The target is phosphoglycerate mutase from Acetobacteraceae.

Target sequence: MPAAGWSWALQCITDPRAGGRALLLARHGRTAWTGEGRYQGRSDLPLSPEGWADAAGLAAALSDEPLVSIYTSPLLRARQTAGCIAARRGDVAVIVDDRLAEIAFGDWEGRTQTEIRAATPEALRCWKRDPGGMRFPGGETLAEARARLHGFFADLPQRGGAVLAVTHAGMIRLACLCAEGRGDDGFRGIRIAPCAVRRFSLGGAAVVAPPFQHETVE

Starting minibinder sequence: SNDTPRTNPKLRRLRDFLKDVLPLFYGPDWRIDVRVRRRGGNYVIRVRAARAEYDLRVKVEVPVTSSNKDIFFKILGELEKELERQKREKGGR

Backbone model:
Amino acid sequence: MPAAGWSWALQCITDPRAGGRALLLARHGRTAWTGEGRYQGRSDLPLSPEGWADAAGLAAALSDEPLVSIYTSPLLRARQTAGCIAARRGDVAVIVDDRLAEIAFGDWEGRTQTEIRAATPEALRCWKRDPGGMRFPGGETLAEARARLHGFFADLPQRGGAVLAVTHAGMIRLACLCAEGRGDDGFRGIRIAPCAVRRFSLGGAAVVAPPFQHETVE
Amino acid sequence: SNDTPRTNPKLRRLRDFLKDVLPLFYGPDWRIDVRVRRRGGNYVIRVRAARAEYDLRVKVEVPVTSSNKDIFFKILGELEKELERQKREKGGR
Repeated sequence: MPAAGWSWALQCITDPRAGGRALLLARHGRTAWTGEGRYQGRSDLPLSPEGWADAAGLAAALSDEPLVSIYTSPLLRARQTAGCIAARRGDVAVIVDDRLAEIAFGDWEGRTQTEIRAATPEALRCWKRDPGGMRFPGGETLAEARARLHGFFADLPQRGGAVLAVTHAGMIRLACLCAEGRGDDGFRGIRIAPCAVRRFSLGGAAVVAPPFQHETVE
Repeated sequence: SNDTPRTNPKLRRLRDFLKDVLPLFYGPDWRIDVRVRRRGGNYVIRVRAARAEYDLRVKVEVPVTSSNKDIFFKILGELEKELERQKREKGGR
């Protein structure tokens, strides 16, 4: 239920129109596993050639954003994306934060949904019916990932300029659910394209609005 | 003289920028070392990026008017070329 998993996080992030400090969450660029539809999780893949183009496009799109800091997931694909943004700017420090890592998908990492369906159909059915009640075998629950993400939000500096965090689709989905007051049953319905940007407000008044998206350029 | 980061703040800022950003592009098993000097109208930049099976050493010389961005991507390009060369040596064995 949204209220139980939501209550303290609502005080941390809201709709970008709420007038608080801007928080931007960006998904890393494509990897080889993105094109193959494989779960990536904590597997430490680099950007693919297409992923480098994604990251360069994002860096260009953000060049005029008044960022005061960049945070990044420790995973290579996220660090590489953050590096492109920082390199283009030359003026903003990058901080690695372990709490921004993707949801640990455990035994599902490296597999497609088709392969998972063939090997462990019951686990896939559980995931589809009740994502909030699922523990990925050898991995995390959504609640565990949400808890570390909320810890990151709670620790963000209260400053005047925008903060960028480069992270992963699963983590951005959790942030969207949080900001929109939605429960985990909405998780699988949120699409986050490679290098998409979602904007939030830190410390602003709560307002329900459609999420902003940065379109990936080719 | 203002040919080293110790005596040249602009050169020190360039070194620190490269030392902060280059490691983001490599896994945790890589060691990155950056050395910069000014020589006349040019920066001379040496980068070593190493792990167990690779030891990439590149030197880049650019006008002091070059932007940090352009310097960075030139260095990254040279490191990539050297990595590909070392991979071919090992694979072509």

All structures and binding outcomes described here are computed predictions, with no affinity measurements behind them.

The first step, Val21Phe in the binder, ranks worse than the starting design, which remains the incumbent (the best design so far). Val21 lies in the binder's first helix and rests against Gly83 and Ala87 of a target helix. With phenylalanine, the model cannot place the binder reliably. Such small target residues let another helix approach closely, probably too closely to leave room for a ring here.

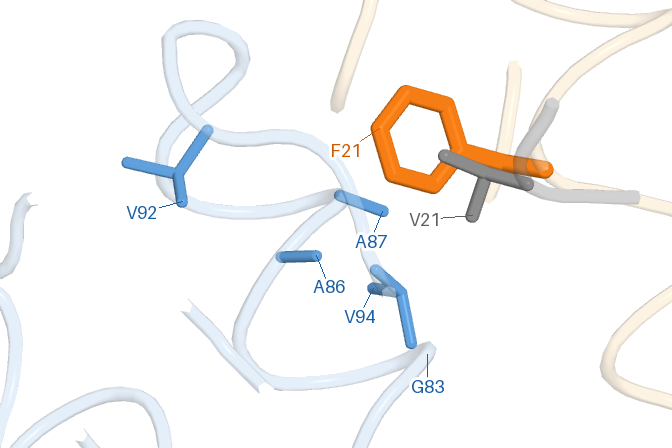
Val21Phe is shown near target Gly83, Ala86 and Ala87, with the old side chain in gray, the new one in orange and target residues in blue. Each close-up shows one of several predicted models, with close polar atoms joined by dashes; the description keeps to bonds found in a majority of the models.

Leu24Met, one turn along the same helix, leaves predicted affinity about the same and is not kept. Leu24 lies against target Arg79, Gly83 and Val94. Methionine, also hydrophobic but longer and more flexible, preserves these contacts and reaches target Val96, with no evident benefit from the extra reach.

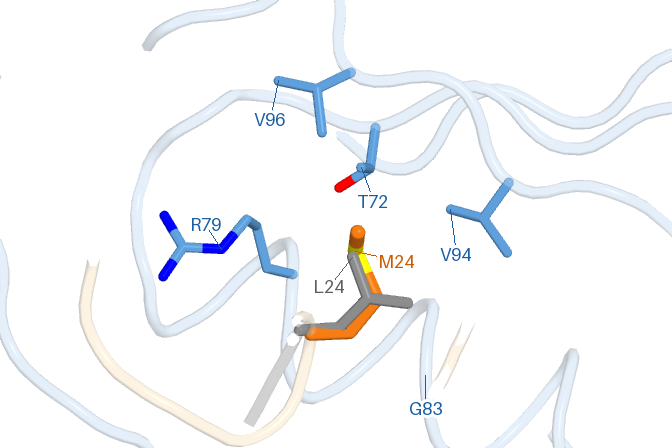
Leu24Met is shown with target Arg79, Gly83, Val94 and Val96.

Phe25Tyr is expected to reduce affinity sharply. At the end of the first helix, Phe25 fits against target Trp52, Gly83 and Cys84, while its backbone hydrogen-bonds to target Gln80. The tyrosine variant has no dependable binding mode. Since the only addition is a hydroxyl, the site seems to lack the space or the polar partner that this group needs.

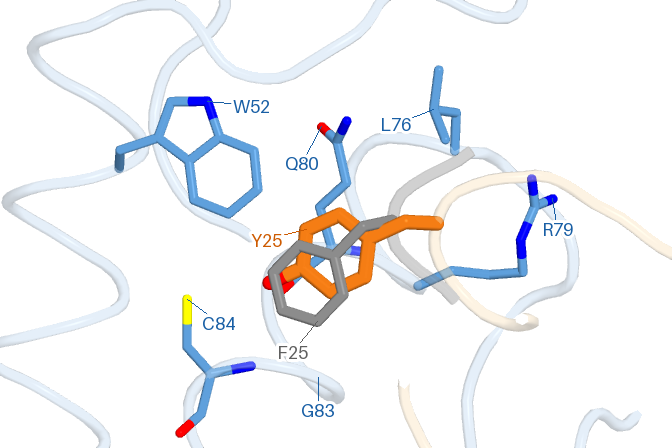
Phe25Tyr appears among target Trp52, Gln80, Gly83 and Cys84.

With Leu24Ile, the design is far less likely to bind, by the model. Leucine's fit against target Arg79, Gly83 and Val94 gives way to an uncertain placement of the binder. Isoleucine has the same size but branches next to the backbone, which changes its shape and suits a helix less well. Given that methionine is tolerated, this early branching is a plausible cause.

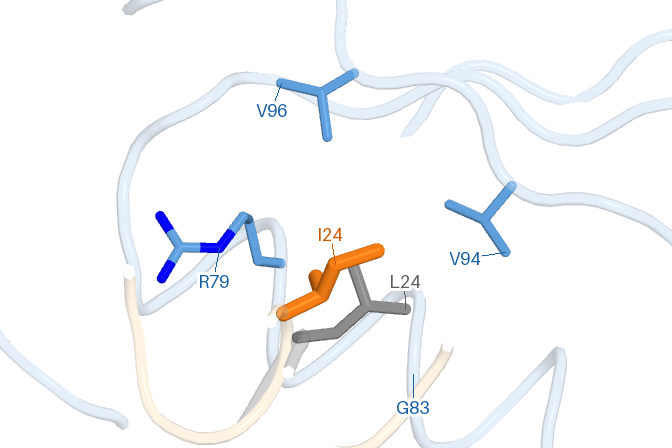
Leu24Ile is overlaid on the incumbent's pose, beside target Arg79, Gly83 and Val94.

Tyr26Ile, in the loop after the first helix, ranks far worse. Tyr26 hydrogen-bonds to target Arg79 through its backbone, and no reliable complex emerges with isoleucine. A backbone bond needs no particular side chain, so the contact alone does not explain the loss. The aromatic ring may help to hold the loop in shape.

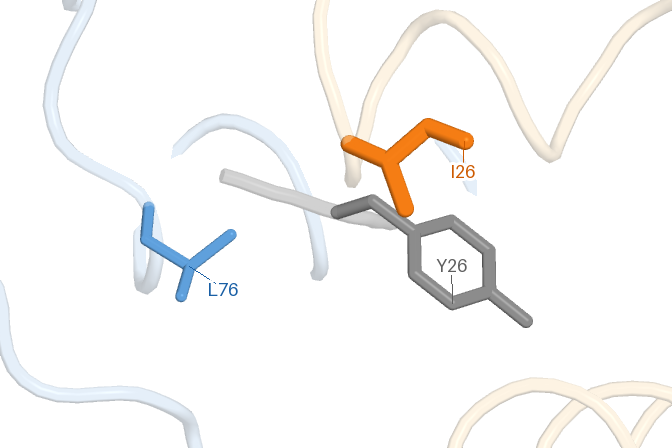
Tyr26Ile is drawn next to target Leu76.

The Phe25Val variant is predicted to bind much more weakly, so the starting design is still the incumbent. The model finds no convincing arrangement for it. Valine is hydrophobic, but it is probably too short to span target Trp52, Gly83 and Cys84 as the phenyl ring does. Together with the tyrosine result, this suggests a site that needs both bulk and a nonpolar tip.

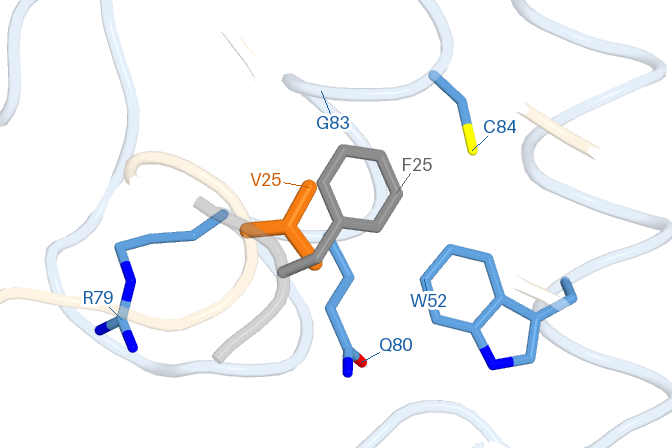
Phe25Val is shown against target Trp52, Gln80, Gly83 and Cys84.

Pro28Lys ranks far better and gives a new incumbent. The loop proline has no consistent contact with the target, and lysine only grazes target Pro74 and Arg79. Elsewhere, binder Asn68 gains a hydrogen bond to the backbone of target Gly90, and binder Lys69 no longer sits close to the like-charged target Arg88. With so little direct contact, the gain may come from releasing proline's constraint on the loop and letting the binder settle differently.

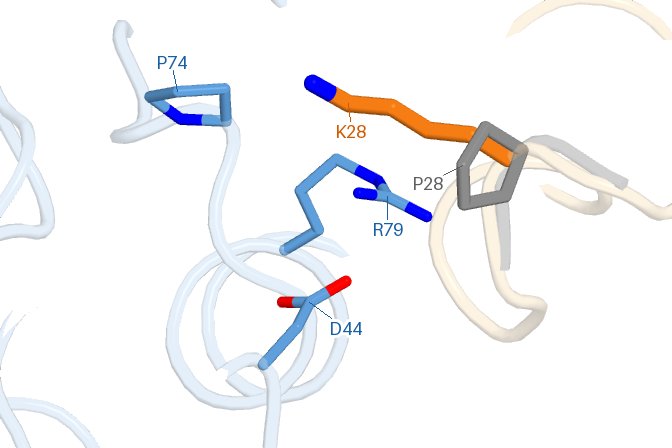
Pro28Lys appears with target Asp44, Pro74 and Arg79.

Reversing the charge with Lys28Glu is expected to reduce affinity, and lysine stays. Glutamate still brushes target Arg79 but no longer Pro74. Binder Asn68 loses its bond to target Gly90 and binder Lys69 is again near target Arg88, although binder Phe25 gains packing against target Gln80. An acid might seem a good partner for the nearby arginine, yet no salt bridge appears, and the effect may again be indirect.

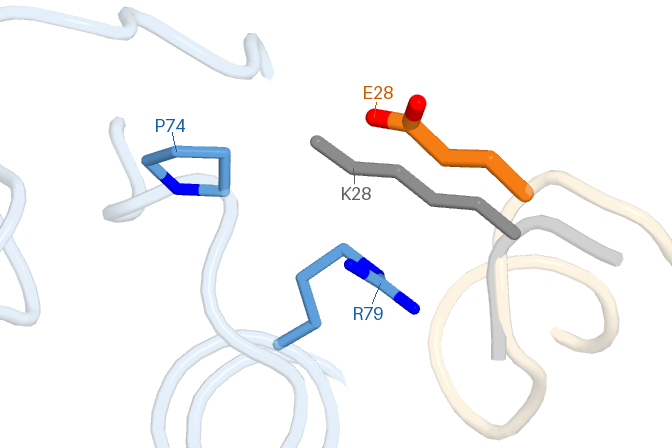
Lys28Glu is drawn beside target Pro74 and Arg79.

Phe72Val, in the binder's second helix, is expected to enhance affinity greatly and is carried forward with Lys28. Both side chains touch target Ala87, but with valine, binder Lys69 forms a backbone-to-backbone hydrogen bond with that alanine. The smaller residue probably lets the helix draw closer. The gain comes even though binder Val21 loses contact with target Gly83, Ala86 and Ala87, and Lys69 moves back near target Arg88, so that charge pairing seems tolerable.

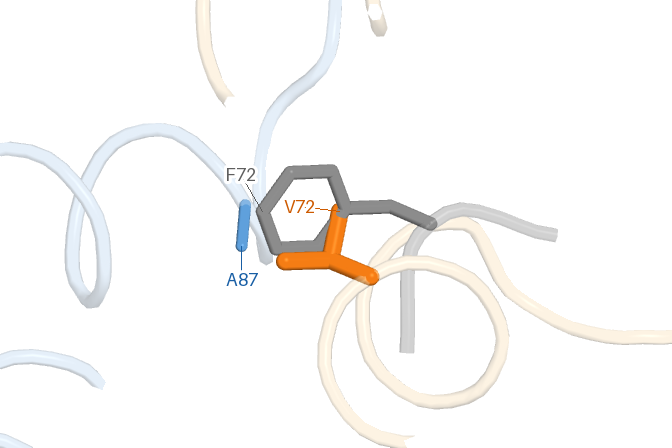
Phe72Val is shown with target Ala87.

Phe17Gly makes the design less likely to bind, by the model, and is dropped. From the first helix, Phe17 covers target Ala87 and Gly90, whereas glycine makes no lasting contact. The lost nonpolar surface is the simplest explanation, and glycine may also loosen the helix.

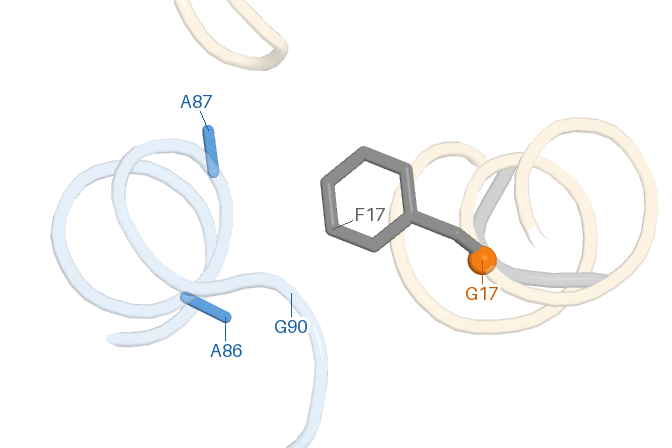
Phe17Gly appears near target Ala86, Ala87 and Gly90.

The next step, Tyr26Phe, ranks about level with the incumbent, which keeps its tyrosine. The backbone hydrogen bond to target Arg79 persists, and binder Lys28 now rests against target Pro74. The hydroxyl thus appears dispensable. Set against the earlier isoleucine result, this points to the ring as the useful part of the side chain.

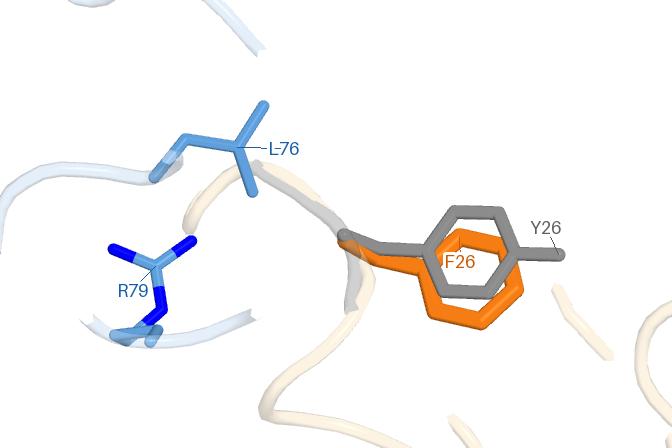
Tyr26Phe is drawn with target Leu76 and Arg79.

The Gly27Tyr variant is predicted to bind more tightly and becomes the incumbent. Glycine at this loop position only skims target Leu76 and Arg79. Tyrosine lies against target Asp44 and Leu76 and hydrogen-bonds to the backbone of Asp44. It probably helps by extending the interface onto a patch that offers both a nonpolar surface and a polar backbone partner.

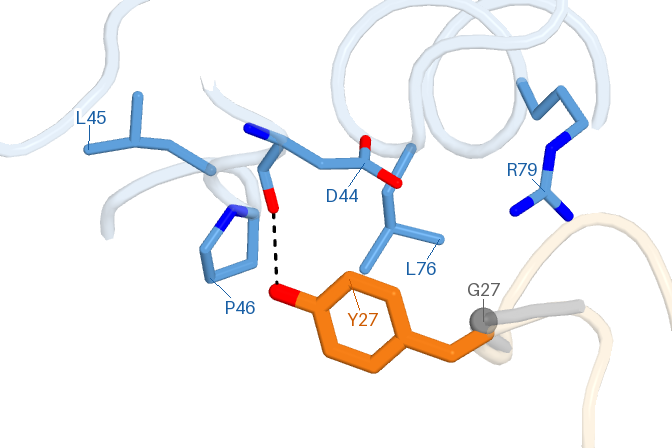
Gly27Tyr is shown among target Asp44, Leu45, Pro46, Leu76 and Arg79.

Val72Trp ranks far worse, and valine is retained. Tryptophan still contacts target Ala87, but the backbone bond between that residue and binder Lys69 disappears, as does the contact of binder Phe73 with target Cys84. Both aromatic residues tried at position 72 lack this bond, supporting the inference that bulk here props the second helix away from the target.

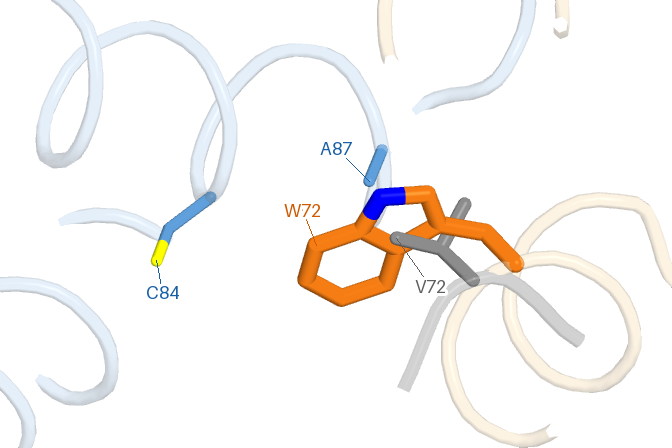
Val72Trp appears beside target Cys84 and Ala87.

Tyr26His is expected to reduce affinity and is not adopted. The backbone still bonds to target Arg79, and binder Phe73 even gains contact with target Trp52, so the contacts do not account for the decline. Histidine's smaller, more polar ring may support the loop less well than that of tyrosine or phenylalanine.

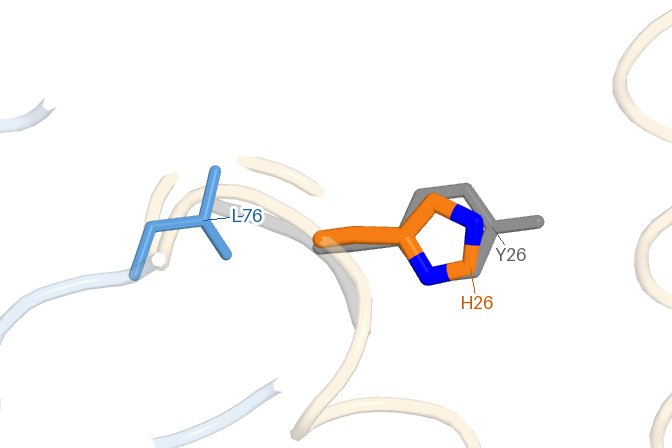
Tyr26His is drawn near target Leu76.

With Leu24Glu, the design is predicted to bind far more weakly. In the incumbent, Leu24 nestles against target Arg79, Gly83 and Val94, and its backbone hydrogen-bonds to Arg79. The glutamate variant cannot be positioned with confidence. Burying a charge on this largely nonpolar patch probably costs more than attraction to the arginine could repay.

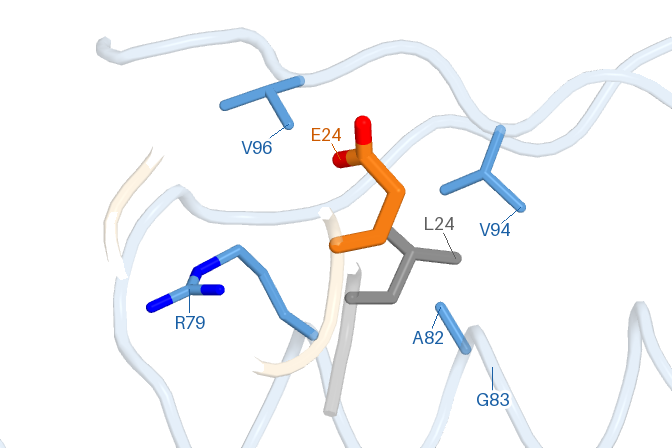
Leu24Glu is shown with target Arg79, Gly83, Val94 and Val96.

The best design of the series is Gly27Tyr+Pro28Lys+Phe72Val, which ranks far better than the start and has a confidently predicted interface.

Final sequence: SNDTPRTNPKLRRLRDFLKDVLPLFYYKDWRIDVRVRRRGGNYVIRVRAARAEYDLRVKVEVPVTSSNKDIVFKILGELEKELERQKREKGGR

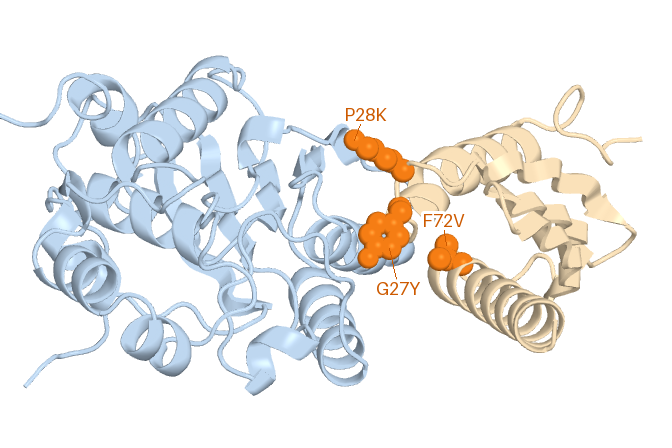
The whole complex is shown with the target in pale blue, the binder in pale orange and the side chains of Gly27Tyr+Pro28Lys+Phe72Val as orange spheres.

The predictions favor a binder that covers the target helix from Arg79 to Ala87 with well-fitted nonpolar side chains. Binder position 25 prefers phenylalanine, against target Trp52, Gly83 and Cys84. Position 24 takes leucine or methionine, reaching target Val94, and Phe17 covers target Ala87 and Gly90. The binder's backbone supplies most of the hydrogen bonds, from Pro23, Leu24 and Tyr26 to target Arg79, from Phe25 to target Gln80, and from Lys69 to target Ala87.

In the binder's loop, the model favors tyrosine or phenylalanine at 26, tyrosine at 27 to reach target Asp44 and Leu76, and lysine over proline or glutamate at 28. In the second helix, it favors a compact residue such as valine at 72, with Phe73 against target Cys84. By the same predictions, the choices to avoid are aromatic bulk at 21 or 72, the early-branching isoleucine at 24 or 26 and valine at 25, an acid at 24, an added hydroxyl at 25, histidine at 26 and glycine at 17.